Side-chain substitutions in a minibinder for L-serine dehydratase

The target was a bacterial L-serine dehydratase, possibly a single domain of it: MNVFDIMGPVMVGPSSSHTAGAVKIGYTARKLMREEIKEAKIFLHGSFLLTGKGHGTDKALIAGLLGMMPDDERIPDSFSYAKERGLEYDFAGIELRSAHPNSVLMQLVGEKGNKMEIIASSIGGSSIVINQIDGVEADITAAYPTLVIKNVDKPGHVSMVTSLLSKHSINIATMKIQRDKRGGNAVMIIECDQELPGEVLELLGNAEGVKKVTYINAVEA

The starting minibinder had 64 residues: GKLTEEEYRALVEEFRQELIKAEKAGRGKFTEEPRESDDSPTIFRLGKLTFTVYLDGVIEVEKN

The two are predicted to dock like this:
């Protein structure tokens, strides 16, 4: 890792962990939602709450939810673009136990009525972590190609997935497994060093006990 | 960013060819659903699987 990896992407608008990271959080949330966001209740924690207005964190989060990248020249005008696109939003404060000072909880409603709640953090150098999705610990950095696999909570799935990835020369950067308390399922979240070929997605989707595979490419910039 | 139209078409074509190859290998019948608009995701089917390729490059795979 060199010094340029620490500094993050090139910026046109806001350029700090309060701004570039906030844009990435909003953008990643939109990507996870996969539809236009029509309502956002945004709860700011710690430093995001206390100093965020001075850094334009509110505008940056909205910019990301609208699909803007951190270098988008339109970020300073994000509230106007939100009004134009019909995105309703509200900001409040929250205290999140043991969270990074630059954390936010967002409750989102999409154009099709789907809902999602995330907790995310901007952890420095415009790097982010999606800490939770709908109450499930995720720890997704958005810096890697990412697999989210929903499977029946039975032995053998980890071995199958890791063997398949190894056979295709895919190196695992991080792997987390969480039980889905609502149905005897588990969720595997895997960050990979390489983009996954379609054959891997097909084989995973066909595997016994696998219910859904979501592949998320790395966020550019 | 979301993918440019050119980038999206390249991603979709690459994935389509992989699924056609899977069909030739006997792993299921390949079909492609007509898109409702240029803003709709691409939907492929292979056997009992449905693949949804979203405009931002996210791919979902589910059993029917």
């Amino acid at each position: 890792m060199n010094v340029f990896d620490i500094m993050g992407p090139v910026m046109v608008g806001p350029s700090s962990s309060h701004t570039a990271g906030a844009v990435k959080i909003g953008y990643t949330a939109r990507k996870l939602m996969r539809e236009e966001i029509k309502e956002a209740k945004i709860f700011l924690h710690g430093s995001f709450l206390l100093t965020g207005k001075g850094h334009g964190t509110d505008k940056a989060l909205i910019a990301g939810l609208l699909g803007m990248m951190p270098d988008d020249e339109r970020i300073p005008d994000s509230f106007s673009y939100a009004k134009e696109r019909g995105l309703e939003y509200d900001f409040a404060g929250i205290e999140l136990r043991s969270a990074h000072p630059n954390s936010v909880l967002m409750q989102l409603v999409g154009e099709k009525g789907n809902k999602m709640e995330i907790i995310a953090s901007s952890i420095g150098g415009s790097s982010i972590v999606i800490n939770q999705i709908d109450g499930v610990e995720a720890d997704i950095t958005a810096a890697y190609p990412t697999l989210v696999i929903k499977n029946v909570d039975k032995p053998g799935h980890v071995s199958m997935v890791t063997s398949l990835l190894s056979k295709h020369s895919i190196n695992i950067a991080t792997m987390k497994i969480q039980r889905d308390k609502r149905g005897g399922n588990a969720v595997m979240i895997i960050e990979c060093d390489q983009e996954l070929p379609g054959e891997v997605l097909e084989l995973l989707g066909n595997a016994e006990g696998v219910k859904k595979v979501t592949y998320i490419n790395a966020v550019e910039a | 960013g979301k993918l440019t139209e050119e980038e999206y078409r390249a991603l979709v074509e690459e994935f389509r060819q992989e699924l056609i190859k899977a069909e030739k290998a006997g792993r299921g019948k390949f079909t492609e659903e007509p898109r409702e608009s240029d803003d709709s995701p691409t939907i492929f089917r292979l056997g009992k699987l449905t693949f949804t390729v979203y405009l931002d490059g996210v791919i979902e795979v589910e059993k029917n």

Every structure and every effect on binding described here was computed, not measured.

The first step changed the binder's aspartate 56 to glycine and glutamate 60 to methionine. Once both were in the sequence, predicted affinity was far lower. Asp56 had rested against the target's Lys31, while Glu60 had formed salt bridges with its Arg34 and Lys212. The variant could not be placed reliably, and either substitution could have been responsible. The starting design remained the reference, the best design so far on which each step was built.

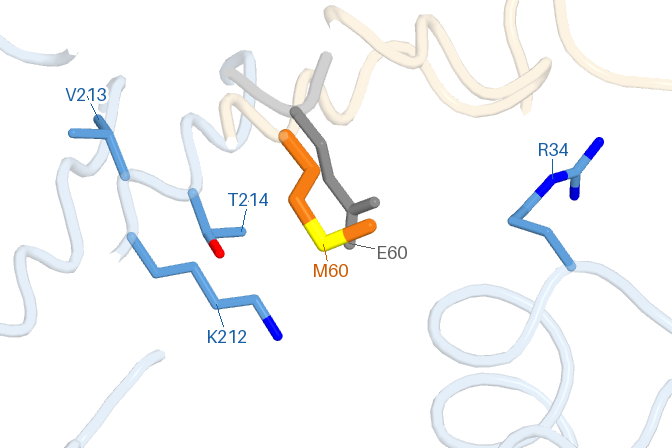
Glutamate 60 to methionine, with the old side chain gray, the new one orange, and target residues including Arg34 and Lys212 blue. Only one of the repeated predictions is pictured each time, with dashes for its possible hydrogen bonds; the description keeps to bonds found in a majority of the models.

Consider valine 58 to arginine, in the binder's fourth strand. It badly hurt predicted binding and was dropped. Valine had nestled against the target's Lys31, Arg34 and Ile216, whereas arginine gave no dependable model of the complex. A long, positive side chain probably fitted poorly between positive neighbors.

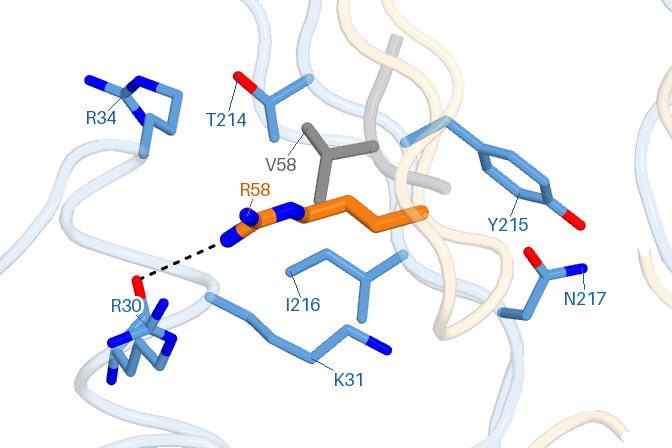
Valine 58 to arginine, near the target's Lys31, Arg34 and Ile216.

Changing leucine 49 to arginine, in the third strand, seemed to enhance modelled affinity greatly. Leucine had simply lain against Glu202, Gly205 and Asn206 on a target helix. Arginine added a salt bridge to Glu202 and hydrogen bonds to its backbone and to Asn206, chemistry that likely suited this polar patch better. Nearby, the binder's Leu19 and Ala22 also came to touch Glu202. This variant became the reference.

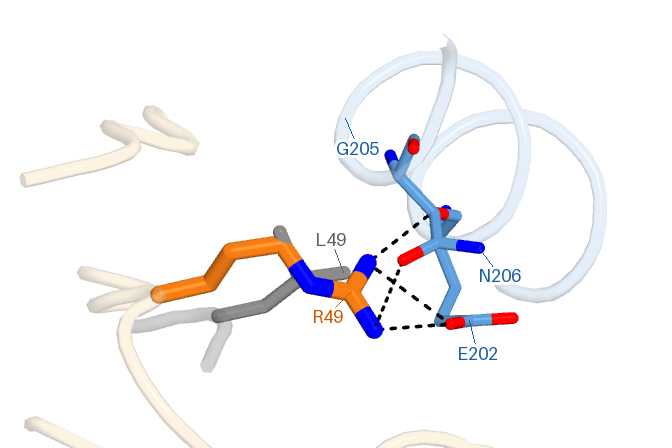
Leucine 49 to arginine, with the target's Glu202, Gly205 and Asn206.

For the phenylalanine 51 to lysine variant, the computed strength of binding shrank sharply. The ring, also on the third strand, had leaned on the target's Glu202. Lysine offered a complementary charge, yet no convincing bound arrangement emerged, suggesting that aromatic bulk mattered more here. Phe51 stayed.

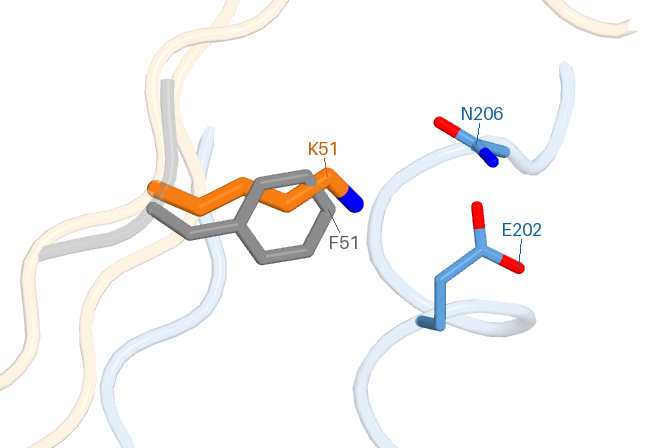
Phenylalanine 51 to lysine, beside the target's Glu202 and Asn206.

With lysine 2 changed to proline, predicted affinity appeared higher than that of the reference. In the binder's opening loop, lysine had only grazed the target's Tyr27, while proline settled against its Met69. That small nonpolar contact may explain the gain, and Pro2 was carried forward.

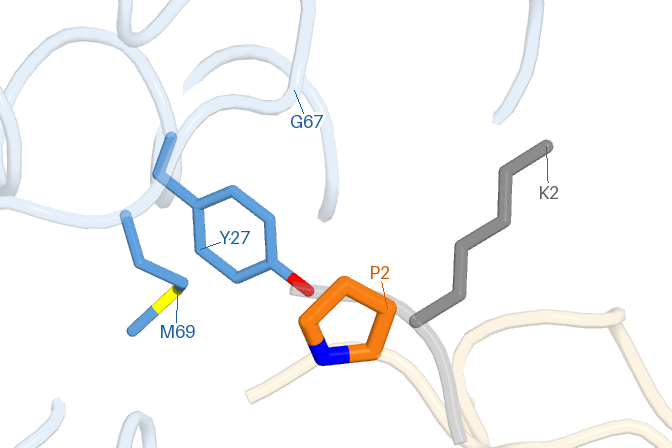
Lysine 2 to proline, with the target's Tyr27 and Met69.

Once tyrosine 54 was changed to glutamate, expected affinity was much lower. This third-strand tyrosine had lain against the target's Arg34. Although glutamate can pair with arginine, the variant found no trustworthy position on the target, perhaps for want of the ring's broad surface. Tyr54 was retained.

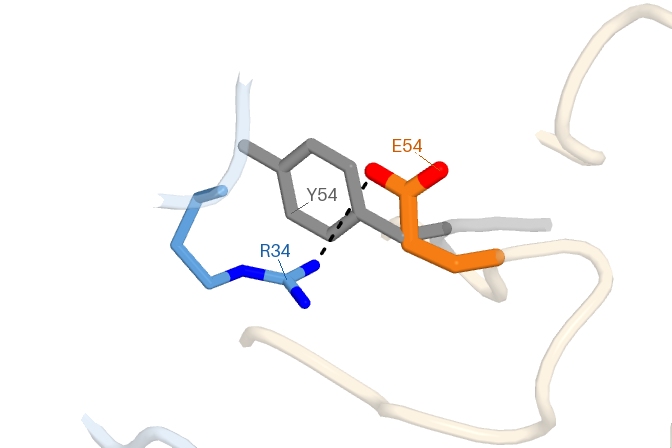
Tyrosine 54 to glutamate, next to the target's Arg34.

Next came leucine 19 to lysine together with lysine 63 to tryptophan. The pair severely hurt predicted binding and was discarded. Leu19, in the binder's helix, had touched the target's Glu202, and Lys63, on the fourth strand, had hydrogen-bonded to the target backbone at Ala207 and Lys211. Without a reliable complex or separate variants, the loss could not be assigned to either substitution.

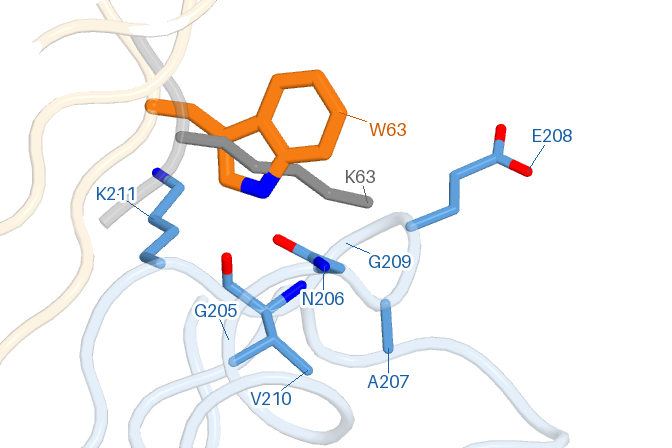
Lysine 63 to tryptophan, along the target stretch from Gly205 to Lys211.

Changing glutamate 18 to alanine and glutamate 60 to aspartate seemed to enhance computed affinity. Glu18, in the binder's helix, had sat close to the target's similarly charged Glu199. Alanine still touched Gly198 and Glu199, presumably without the repulsion. The shorter Asp60 kept the salt bridge to the target's Arg34 and gained a hydrogen bond to Thr214, while the bridge to Lys212 passed to the binder's Glu62. Both substitutions entered the reference, though neither could be credited alone.

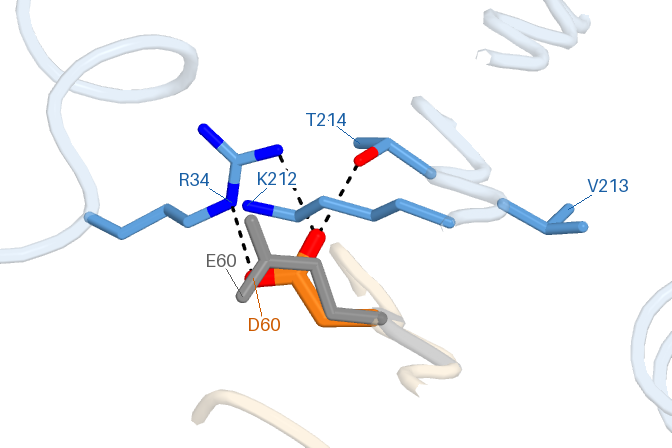
Glutamate 60 to aspartate, among the target's Arg34, Lys212 and Thr214.

For the variant combining arginine 49 to glutamate with valine 58 to serine, predicted binding strength fell steeply. Position 49 now presented a negative charge to the target's Glu202 in place of a salt bridge. Ser58 hydrogen-bonded to the target's Arg34 but gave up valine's packing there and against Lys31. Both changes plausibly contributed, and neither was kept.

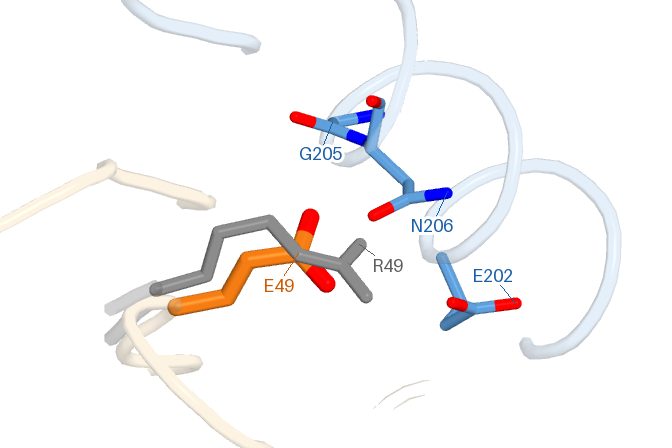
Arginine 49 to glutamate, with the target's Glu202, Gly205 and Asn206.

The tyrosine 54 to phenylalanine variant seemingly had about the same modelled affinity as the reference. Phenylalanine met the target's Arg34 as tyrosine had, which suggested that the ring did the work and the hydroxyl was dispensable. The reference kept its tyrosine.

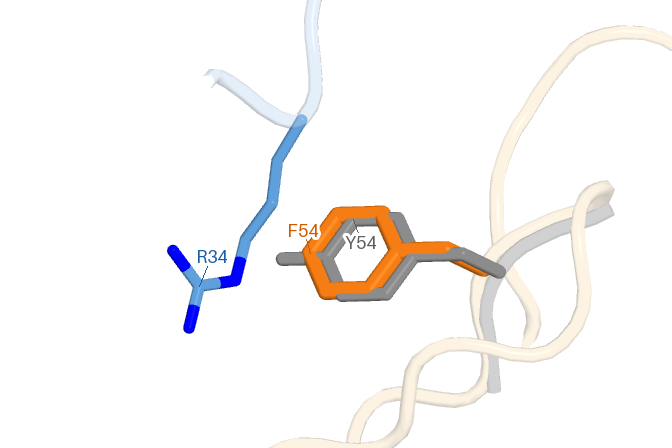
Tyrosine 54 to phenylalanine, beside the target's Arg34.

Once serine 40 to glutamate and tyrosine 54 to aspartate were in the sequence, predicted affinity was far lower. Loop position 40 made no lasting contact in either form. Asp54 did form a salt bridge with the target's Arg34, but the binder's Asp56 left the target's Lys31 and Asn217 for Arg30, and Glu62 lost its bridge to Lys212. As with glutamate earlier, an acid looked a poor replacement for the ring, although Glu40 may have contributed. The pair was set aside.

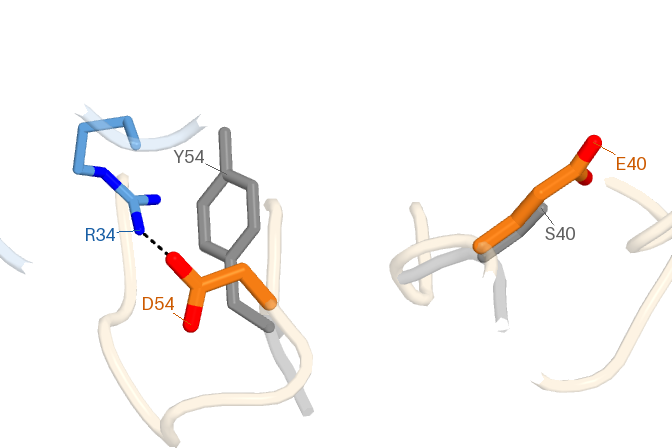
Tyrosine 54 to aspartate and serine 40 to glutamate, shown with the target's Arg34.

Now take glutamate 5 to lysine, paired with tyrosine 54 to phenylalanine. This step left predicted binding essentially unchanged, and the reference stood. Helix position 5 had no consistent contact with the target whichever charge it carried, and Phe54 again lay against the target's Arg34. The binder's Arg49 slipped off Gly205 at no apparent cost.

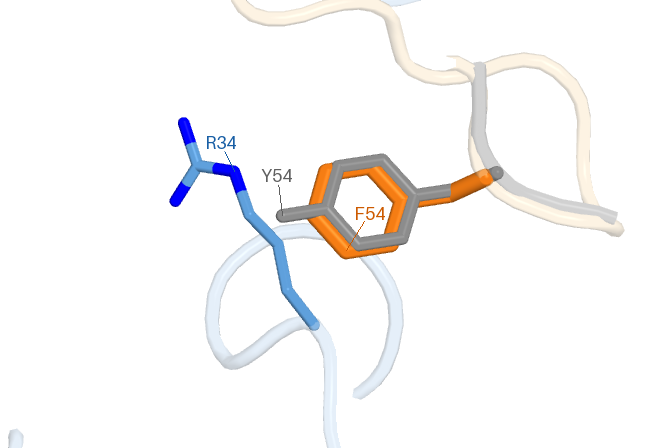
Tyrosine 54 to phenylalanine, with the target's Arg34 alongside.

Changing aspartate 60 to glycine seemed to diminish computed affinity. Glycine only brushed the target's Arg34 and Val213, losing aspartate's salt bridge to Arg34 and hydrogen bond to Thr214. The binder's Glu62 switched from Lys212 to Arg34, apparently without making up the difference. Glycine may also have loosened the strand, and Asp60 stayed.

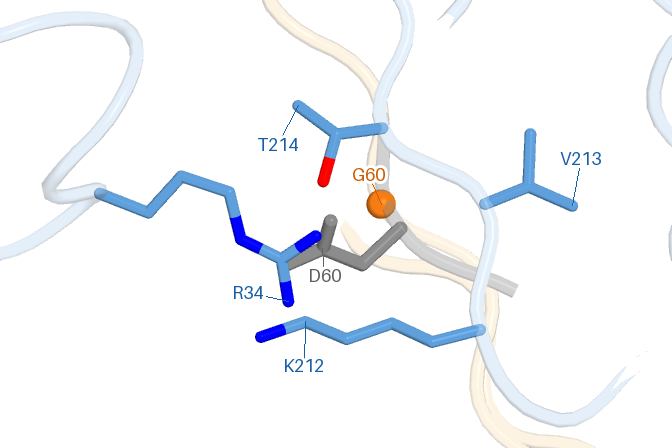
Aspartate 60 to glycine, near the target's Arg34, Lys212, Val213 and Thr214.

For the variant with aspartate 56 to asparagine and isoleucine 59 to phenylalanine, the expected strength of binding shrank. Asn56 stayed against the target's Lys31 and hydrogen-bonded to its backbone, but lost the link to Asn217. Phe59 preserved isoleucine's contacts with the target's Leu201 and Tyr215. Elsewhere, the binder's Ala18 left Gly198 and its Glu62 lost the bridge to Lys212. These shifts did not single out a cause, and neither substitution was adopted.

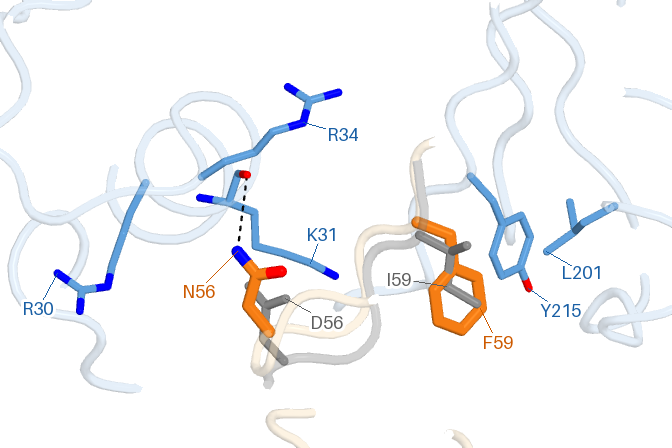
Isoleucine 59 to phenylalanine and aspartate 56 to asparagine, with the target's Lys31, Leu201 and Tyr215.

With leucine 19 changed to histidine and arginine 27 to methionine, predicted affinity appeared far below that of the reference. His19 added hydrogen bonds to the target's Glu202, but Met27, in a binder loop, could not keep arginine's salt bridge to it. The binder's Ala22 and Leu46 also drew away from Glu202, and Arg49 lost its hydrogen bond to that residue's backbone. The pair probably disturbed the whole cluster and was not retained.

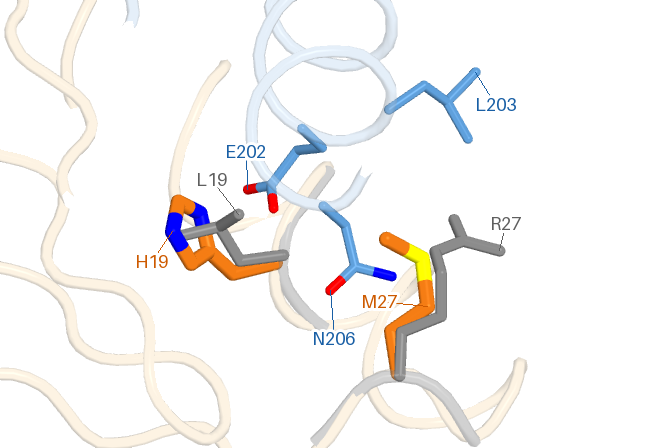
Arginine 27 to methionine and leucine 19 to histidine, around the target's Glu202 and Asn206.

The best design overall combined lysine 2 to proline, glutamate 18 to alanine, leucine 49 to arginine and glutamate 60 to aspartate. It was confidently modelled and predicted to bind far better than the start: GPLTEEEYRALVEEFRQALIKAEKAGRGKFTEEPRESDDSPTIFRLGKRTFTVYLDGVIDVEKN

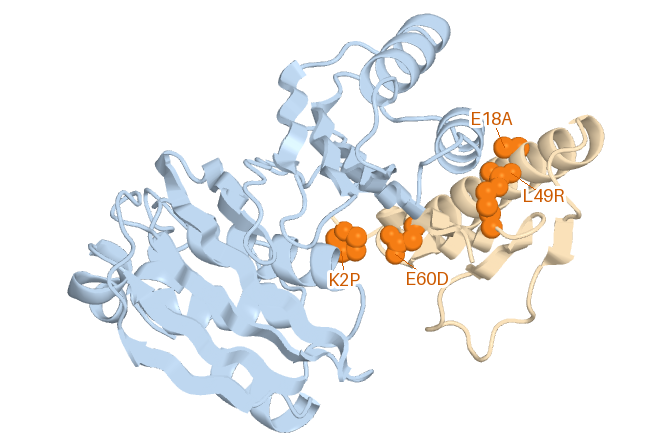
The final complex, with the target pale blue, the binder pale orange, and side chains that differ from the start as orange spheres.

The predictions favored a binder that surrounded the target's Glu202 with positive charge from Arg27 and Arg49 and nonpolar surface from Leu19, Ala22, Leu46 and Phe51. Its fourth strand paired with the target's backbone through Ile59, Val61 and Lys63. Facing the target's Lys31, Arg34 and Lys212, the preferred side chains were an aromatic ring at binder position 54, a compact valine at 58 and an acid at 60. Proline at 2 helped beside the target's Met69, and alanine at 18, tested only together with Asp60, was favored near its Glu199.

The models disfavored like charges placed together, as with arginine at binder position 58 or, in a paired step, glutamate at 49. They also disfavored glycine at 60 and trading the rings at 51 and 54 for charged side chains, even when the new charge complemented the target's.